Biochemist: The target is a PWI domain-containing protein from Rhabditida.

Target sequence: MQAMTAEERKKMIRDLIERIPTQKDDLFAYPIEWEFVDEDLVKSRVRPWVTKKIVEYIGEEEASLVDFVCDKVMAKSPPTKLLKDIAMVLDEEAEIFVVKMWRLLIYESESKRLGIPRSMGS

Starting antibody Fv, numbered sequentially along each chain: VH: EVQLVESGGGLIQPGGSLRLSCAASGLTISSNAMSWVRQAPGKGLEWVSVLYIGGRTHYAGSVKGRFTISRDNSKNTLYLQMNSLRAEDTAVYYCARRYPKGQLDVWGQGTTVTVSS VL: DIQMTQSPSSLSASVGDRVTITCRASQSISDYLNWYQQKPGKAPKLLIYAASSLQSGVPSRFSGSGSGTDFTLTISSLQPEDFATYYCQQSHPGPPWTFGPGTKVDIK

Structure prediction before any mutation:
Amino acid sequence: MQAMTAEERKKMIRDLIERIPTQKDDLFAYPIEWEFVDEDLVKSRVRPWVTKKIVEYIGEEEASLVDFVCDKVMAKSPPTKLLKDIAMVLDEEAEIFVVKMWRLLIYESESKRLGIPRSMGS
Amino acid sequence: EVQLVESGGGLIQPGGSLRLSCAASGLTISSNAMSWVRQAPGKGLEWVSVLYIGGRTHYAGSVKGRFTISRDNSKNTLYLQMNSLRAEDTAVYYCARRYPKGQLDVWGQGTTVTVSS
Amino acid sequence: DIQMTQSPSSLSASVGDRVTITCRASQSISDYLNWYQQKPGKAPKLLIYAASSLQSGVPSRFSGSGSGTDFTLTISSLQPEDFATYYCQQSHPGPPWTFGPGTKVDIK
Repeated sequence: MQAMTAEERKKMIRDLIERIPTQKDDLFAYPIEWEFVDEDLVKSRVRPWVTKKIVEYIGEEEASLVDFVCDKVMAKSPPTKLLKDIAMVLDEEAEIFVVKMWRLLIYESESKRLGIPRSMGS
Repeated sequence: EVQLVESGGGLIQPGGSLRLSCAASGLTISSNAMSWVRQAPGKGLEWVSVLYIGGRTHYAGSVKGRFTISRDNSKNTLYLQMNSLRAEDTAVYYCARRYPKGQLDVWGQGTTVTVSS
Repeated sequence: DIQMTQSPSSLSASVGDRVTITCRASQSISDYLNWYQQKPGKAPKLLIYAASSLQSGVPSRFSGSGSGTDFTLTISSLQPEDFATYYCQQSHPGPPWTFGPGTKVDIK
């Protein structure tokens, strides 16, 4: 289709966000379109988010843990397995982290699938 | 010159408690991730605990629930509180700075803990 | 927990020899592997981090290589001051960060 208007983009984003499950079990069962979760999406969207969240939890960067999480996303790891693996560092915060990351994965993969422009600016 | 100096080691009976100190100069404890590593007599190195800059802590399974890592920023000192000590806790205890790639680039000289009846 | 093994457990070598020590992880640790030297009665000293990066102040005769599960520390020309025990340590992805059992290097 032709270029999307700012109004159309905002509506598509709003509609997409409303479709993303809020409960953990529904979220983890969501059928992610994994072909849209490629290296570019992970490097540009997932990795910055993961880095920021880990810094929020431990107060410093932890490249080893960030690499681990991103590699697991690229490998299409089940969210329950990732939760167990990452709990070694994040303890009780691991569930919240994986839940939020899964919301991000659904949003970013669906936004890419629907052709929503990445940014309309700052 | 960066220096870490451990103290507080000694002889203690099983079930006892001991607090180790690690005084730092040339680095700020609160600005670095810090670890304790121990070495039993004639044995290899064993990671014991980490205190991240943000204050989160982790422990080796063998000491979890008995040992507590902490710091006092006003004294620029790291601590290891050791409770319910066992014979297998006998070791030289080192404090060390943990750098972003996980390397321990600065080590203290160690302090000896002996747990014996 | 990630198990770390080292080979050999000990060796004897002459000054000037090329010495190779290997370290193996029970699962991939990417390049998050550190090497330490420990002389009798002393604290460990960092030699190599991130598998191959030389720590500041460490002589260039020390080098590291490898990624994944298999790693090597090489001393290109053994010196008398290199009599020590060498430990590898993994730091991936999180604690516990386990050490290898050590390799003792004796000078003939």

Structural biologist: All structures and binding outcomes here are model predictions, not measurements.

Biochemist: What comes of VH Ile53 to Arg, VH His58 to Met and VL Tyr32 to Phe?

Structural biologist: The variant underperforms badly in silico, with no reliable placement on the target. VH Ile53 lay against target Glu60, VH His58 hydrogen-bonded to the backbone of target Met88 and Val89, and VL Tyr32 to target Ala63, Ser64 and Asp67. Losing polar groups may hurt, but the mutations cannot be separated.

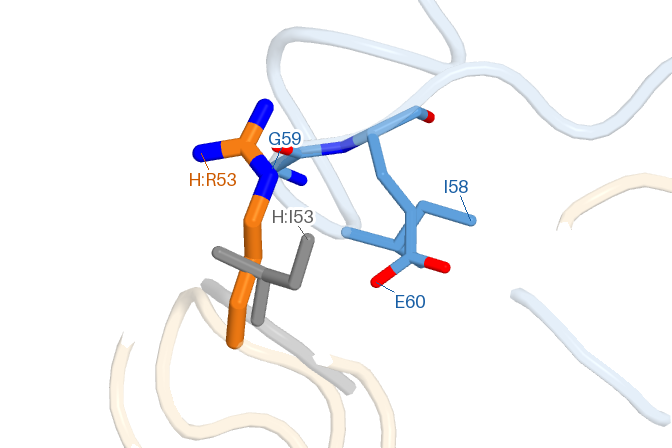
VH Ile53 to Arg, overlaid on the earlier pose near Ile58, Gly59 and Glu60, with the old side chain gray, the new orange and target residues blue. Here and below, any dashes link polar atoms that lie close in one sampled model; only those that persist from model to model count as bonds in the text.

Biochemist: And VL Gly94 to Met, in CDR-L3?

Structural biologist: It underperforms the starting reference. Glycine only grazed the target, whereas methionine reaches its largely hydrophobic patch around Leu65, Phe68 and Met88. However, VH Arg56 shifts from target Tyr57 and Ile58 toward Asp91, so filling this space may disturb the fit elsewhere.

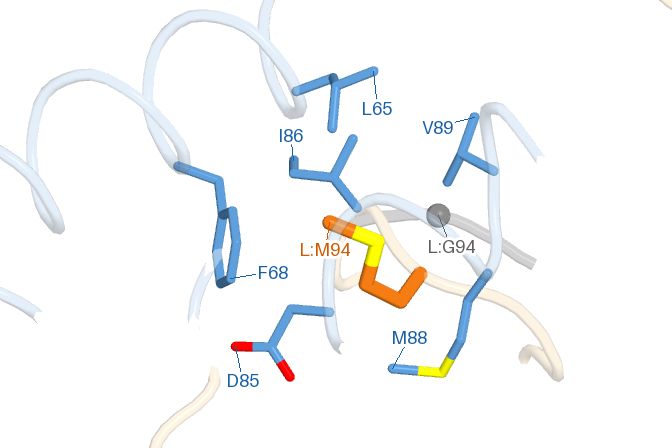
VL Gly94 to Met, with target Leu65, Phe68, Met88 and Val89.

Biochemist: What about VL Gly94 to Leu?

Structural biologist: This also underperforms. Leucine meets target Phe68, Asp85 and Met88, but VH Tyr52 loses target Glu60 and VL Tyr32 loses target Ala63. The surrounding loops seem to accommodate the bulk poorly.

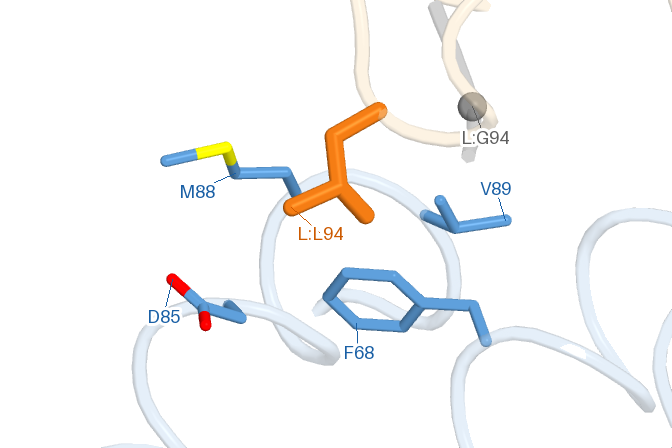
VL Gly94 to Leu, with target Phe68, Asp85 and Met88.

Biochemist: How do VH Ala33 to Gly, Ile53 to Val and Arg98 to Ser fare?

Structural biologist: They underperform by a wide margin, leaving the binding mode uncertain. The first two shrink side chains beside target Glu60. The third removes CDR-H3's salt bridge to target Glu62, a plausible but unisolated cause.

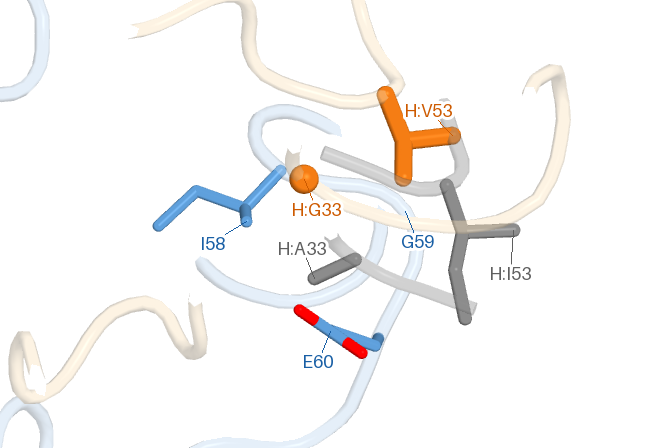
VH Ile53 to Val and Ala33 to Gly, near target Ile58, Gly59 and Glu60.

Biochemist: And VL Ser30 to Arg, in CDR-L1?

Structural biologist: It outperforms the reference in silico and replaces it. Serine made no lasting contact, while arginine forms salt bridges with target Asp67 and Asp71. A long, positive side chain appears well suited to these acids, which lie a helical turn apart.

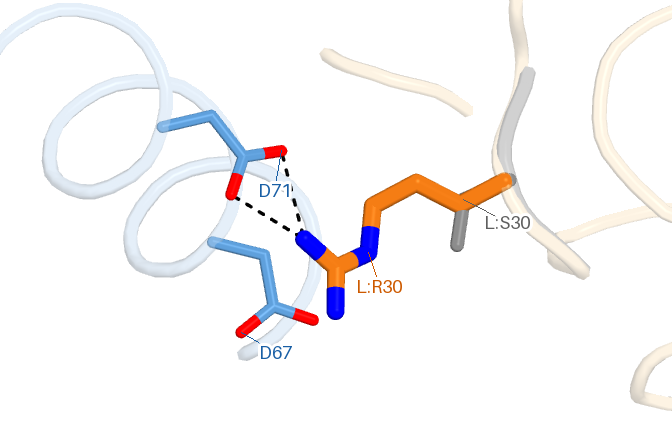
VL Ser30 to Arg, with target Asp67 and Asp71.

Biochemist: What of VH Arg98 to Trp, VH Pro100 to Ile and VL Tyr32 to Arg?

Structural biologist: That variant underperforms severely, and no dependable complex emerges. VH Pro100 only brushed target Glu62, but the salt bridge from VH Arg98 is forfeited, as is the VL Tyr32 ring against target Ser64 and Asp67. Either loss could matter.

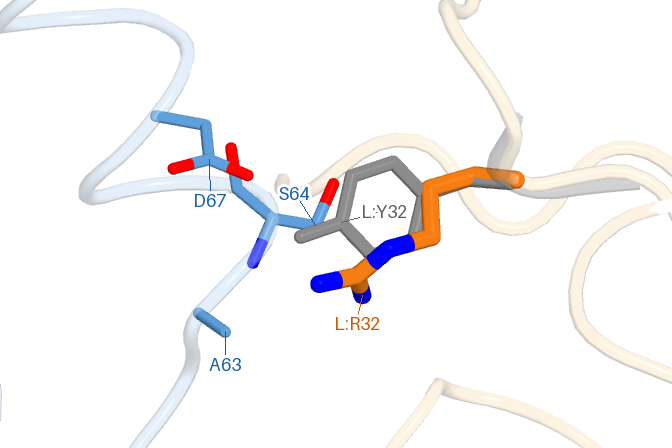
VL Tyr32 to Arg, overlaid on the earlier pose near target Ala63, Ser64 and Asp67.

Biochemist: Take VH Gly54 to Trp, VH Arg56 to Met and VL Gly94 to Tyr.

Structural biologist: Together they underperform heavily, without a settled pose. In CDR-H2, Gly54 paired with the backbone of target Ile58, and Arg56 hydrogen-bonded to that of target Tyr57. Replacing both glycines with large rings may crowd the interface.

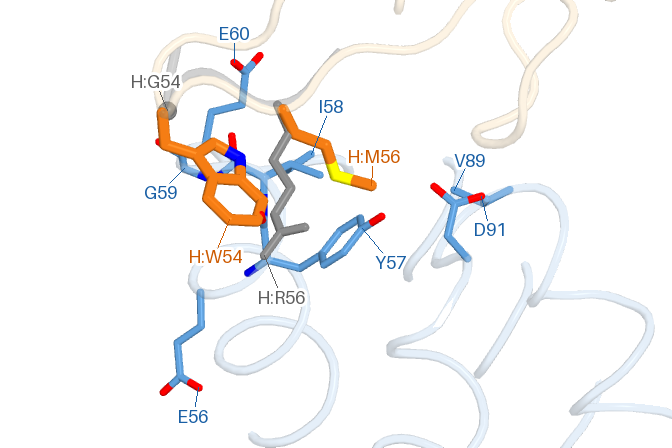
VH Gly54 to Trp and Arg56 to Met, overlaid on the earlier pose near target Tyr57, Ile58 and Val89.

Biochemist: And VH Ile53 to Leu, His58 to Val and Arg98 to Asn?

Structural biologist: These greatly underperform, and their placement is unresolved. The original residues engaged target Glu60, Val89 and Glu62, respectively. Again a neutral residue replaces VH Arg98, which suggests its charge matters, though other mutations confound the comparison.

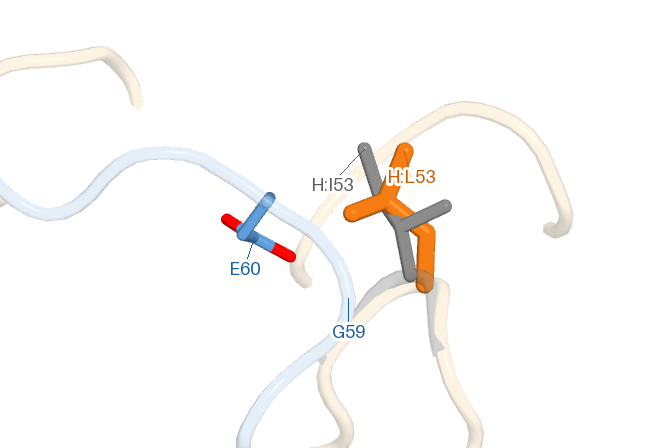
VH Ile53 to Leu, overlaid on the earlier pose near target Gly59 and Glu60.

Biochemist: How does VL Gly94 to Leu do with VL Arg30 present?

Structural biologist: It underperforms sharply. Leucine again reaches target Phe68, Asp85 and Met88, but VL Ser91 and His92 lose hydrogen bonds to target Ser64. The new packing seems to unseat the neighbouring stretch of CDR-L3.

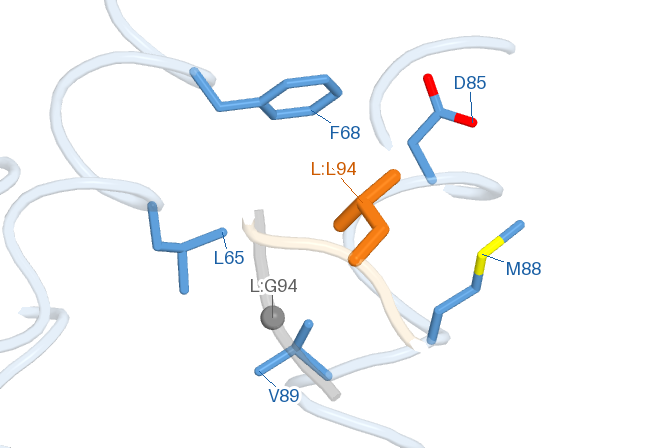
VL Gly94 to Leu, with target Leu65, Phe68, Asp85 and Met88.

Biochemist: What about VH His58 to Leu, VL Pro93 to Ala and VL Gly94 to Leu?

Structural biologist: This combination outperforms and becomes the reference. VH Leu58 gives up a hydrogen bond but still rests on target Val89. VL Ala93 keeps proline's contacts with target Ser64 and Phe68 and adds Leu65, while VL Leu94 covers target Phe68, Asp85 and Met88. Since that leucine hurt on its own, its value apparently depends on the accompanying mutations.

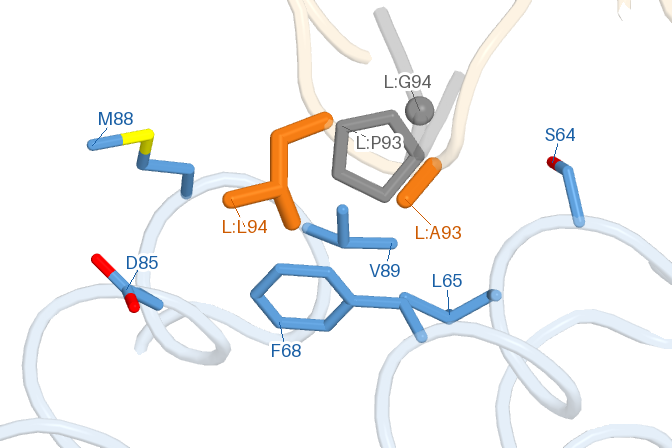
VL Pro93 to Ala and Gly94 to Leu, with target Ser64, Leu65, Phe68 and Met88.

Biochemist: And VH Ala33 to Ile, in CDR-H1?

Structural biologist: In silico, it underperforms. Isoleucine presses against target Glu60, which alanine scarcely reached, and VL Ala93 loses its hydrogen bond to target Ser64. Hydrophobic bulk beside a carboxylate may offer too little to offset that.

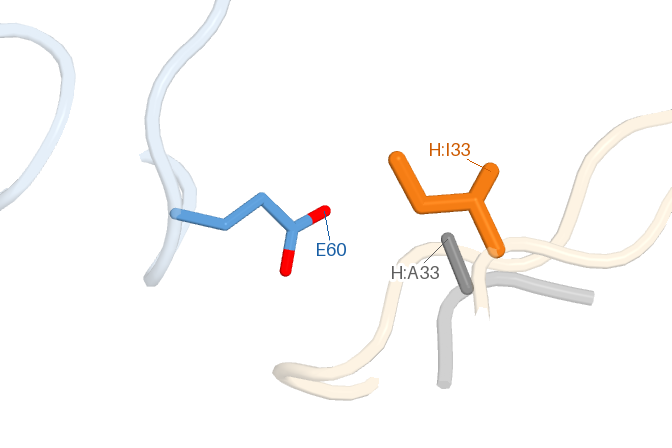
VH Ala33 to Ile, beside target Glu60.

Biochemist: What does reverting VL Ala93 to Pro do?

Structural biologist: It underperforms by a lot. Proline still touches target Leu65 and Phe68, but the backbone hydrogen bond to target Ser64 disappears. Proline could make that bond beside VL Gly94, so I infer that its rigid ring suits the loop poorly once leucine follows it.

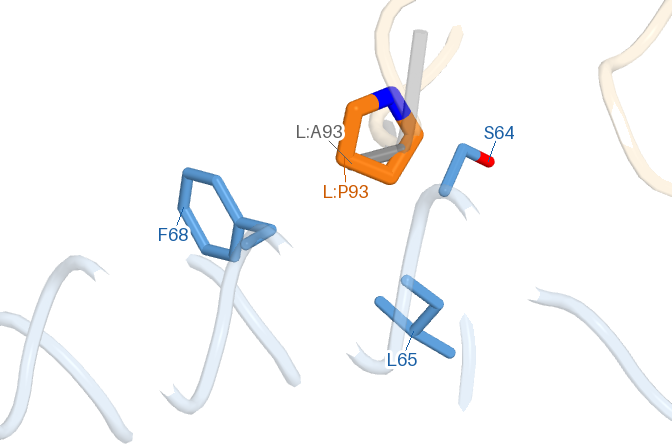
VL Ala93 to Pro, with target Ser64, Leu65 and Phe68.

Biochemist: Consider VH Tyr52 to Met, VH Arg56 to Gly and VL Arg30 to Ala.

Structural biologist: The variant underperforms drastically, with no trustworthy pose. VH Tyr52 lay on target Ile58 and Glu60, VH Arg56 paired with target Glu93, and VL Arg30 with target Asp67 and Asp71. Stripping positive charge opposite these acids is probably costly, though the ring's loss may contribute.

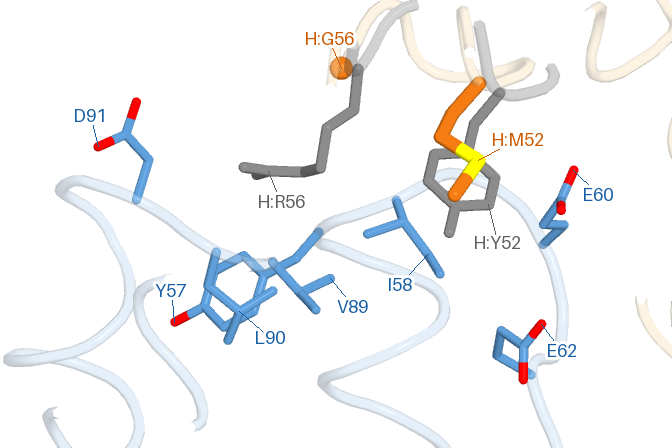
VH Arg56 to Gly and Tyr52 to Met, near target Tyr57, Ile58 and Glu60.

Biochemist: And VH Tyr52 to Glu, VH Ile53 to Leu and VL Ala93 to Tyr?

Structural biologist: They underperform steeply, and the complex is poorly defined. Both VH positions faced target Glu60, which could repel a new glutamate. Tyrosine may also be too large where alanine fitted against target Leu65 and Phe68. Neither explanation is tested alone.

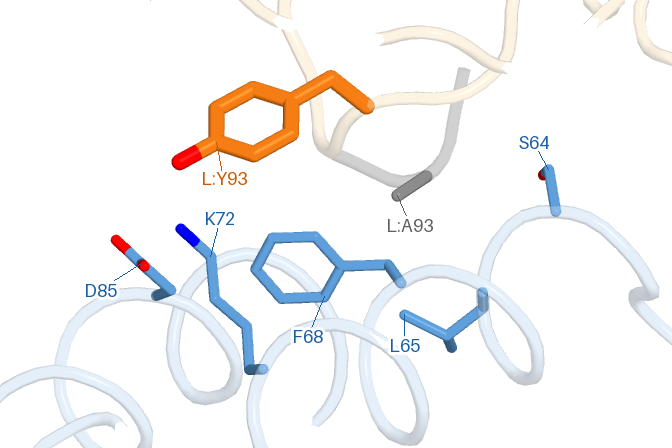
VL Ala93 to Tyr, near target Ser64, Leu65 and Phe68.

Biochemist: What about VL Tyr32 to Asp alone?

Structural biologist: It underperforms the reference. Aspartate hydrogen-bonds to target Ser64, but loses tyrosine's packing on Ala63 and Ser64 and its bond to Asp67. A short, negative side chain seems a poor match for this acidic helix.

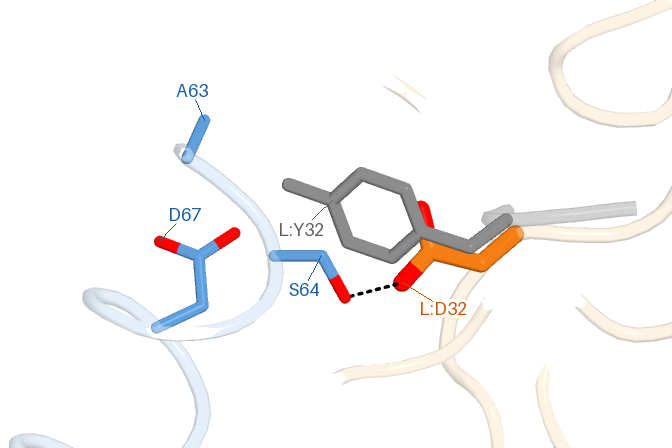
VL Tyr32 to Asp, with target Ala63, Ser64 and Asp67.

Biochemist: And VH Gly54 to Thr, VH Pro100 to Leu and VL His92 to Tyr?

Structural biologist: This variant outperforms in silico and is carried forward. All three positions previously only skimmed the target. Now VH Thr54 nestles against target Tyr57 and Ile58 and hydrogen-bonds to their backbone, VH Leu100 meets target Glu60, and VL Tyr92 lies on target Phe68. VH Ile53 trades its hydrogen bond with target Glu60 for one with Ile58. A small hydroxyl side chain suits exposed backbone, and an aromatic ring suits phenylalanine, but the credit cannot be divided.

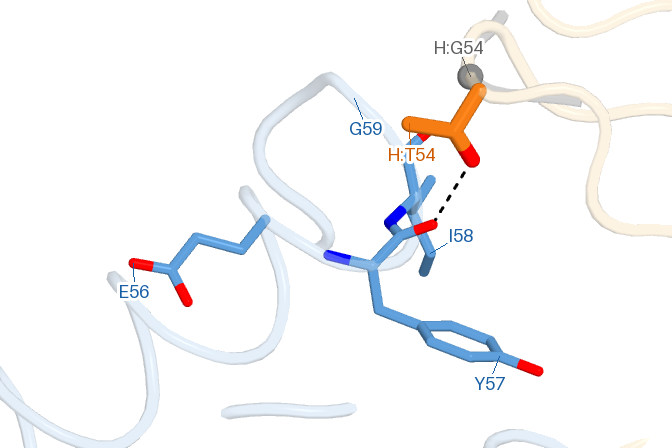
VH Gly54 to Thr, with target Tyr57, Ile58 and Gly59.

Biochemist: Which design is best overall?

Structural biologist: That last variant, which far outperforms the start in silico and has a confidently predicted interface. It carries VH Thr54, Leu58 and Leu100, and VL Arg30, Tyr92, Ala93 and Leu94.

Final sequence: VH: EVQLVESGGGLIQPGGSLRLSCAASGLTISSNAMSWVRQAPGKGLEWVSVLYITGRTLYAGSVKGRFTISRDNSKNTLYLQMNSLRAEDTAVYYCARRYLKGQLDVWGQGTTVTVSS VL: DIQMTQSPSSLSASVGDRVTITCRASQSIRDYLNWYQQKPGKAPKLLIYAASSLQSGVPSRFSGSGSGTDFTLTISSLQPEDFATYYCQQSYALPPWTFGPGTKVDIK

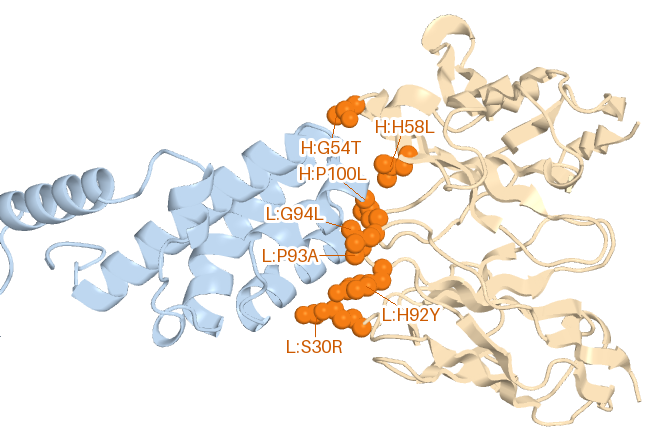
The final complex, with the target pale blue, the binder pale orange and side chains that differ from the start as orange spheres.

Biochemist: So what does this target want from a binder?

Structural biologist: The predictions favor positive charge opposite its acids: VL Arg30 at Asp67 and Asp71 and, on less direct evidence, VH Arg98 at Glu62 and VH Arg56 at Glu93. They favor VL Tyr32 along target Ala63, Ser64 and Asp67, with CDR-L3 hydrogen-bonded to that serine. The target's hydrophobic patch of Leu65, Phe68, Met88 and Val89 takes aromatic VL Tyr92, small VL Ala93, and leucines at VL 94 and VH 58. Target Tyr57 and Ile58 suit close backbone pairing with VH Ile53 and Thr54, flanked by VH Tyr52.

The predictions argue against an acid at VL 32, extra bulk at VH 33, proline at VL 93 beside a large residue at VL 94, and combinations that remove the interface arginines.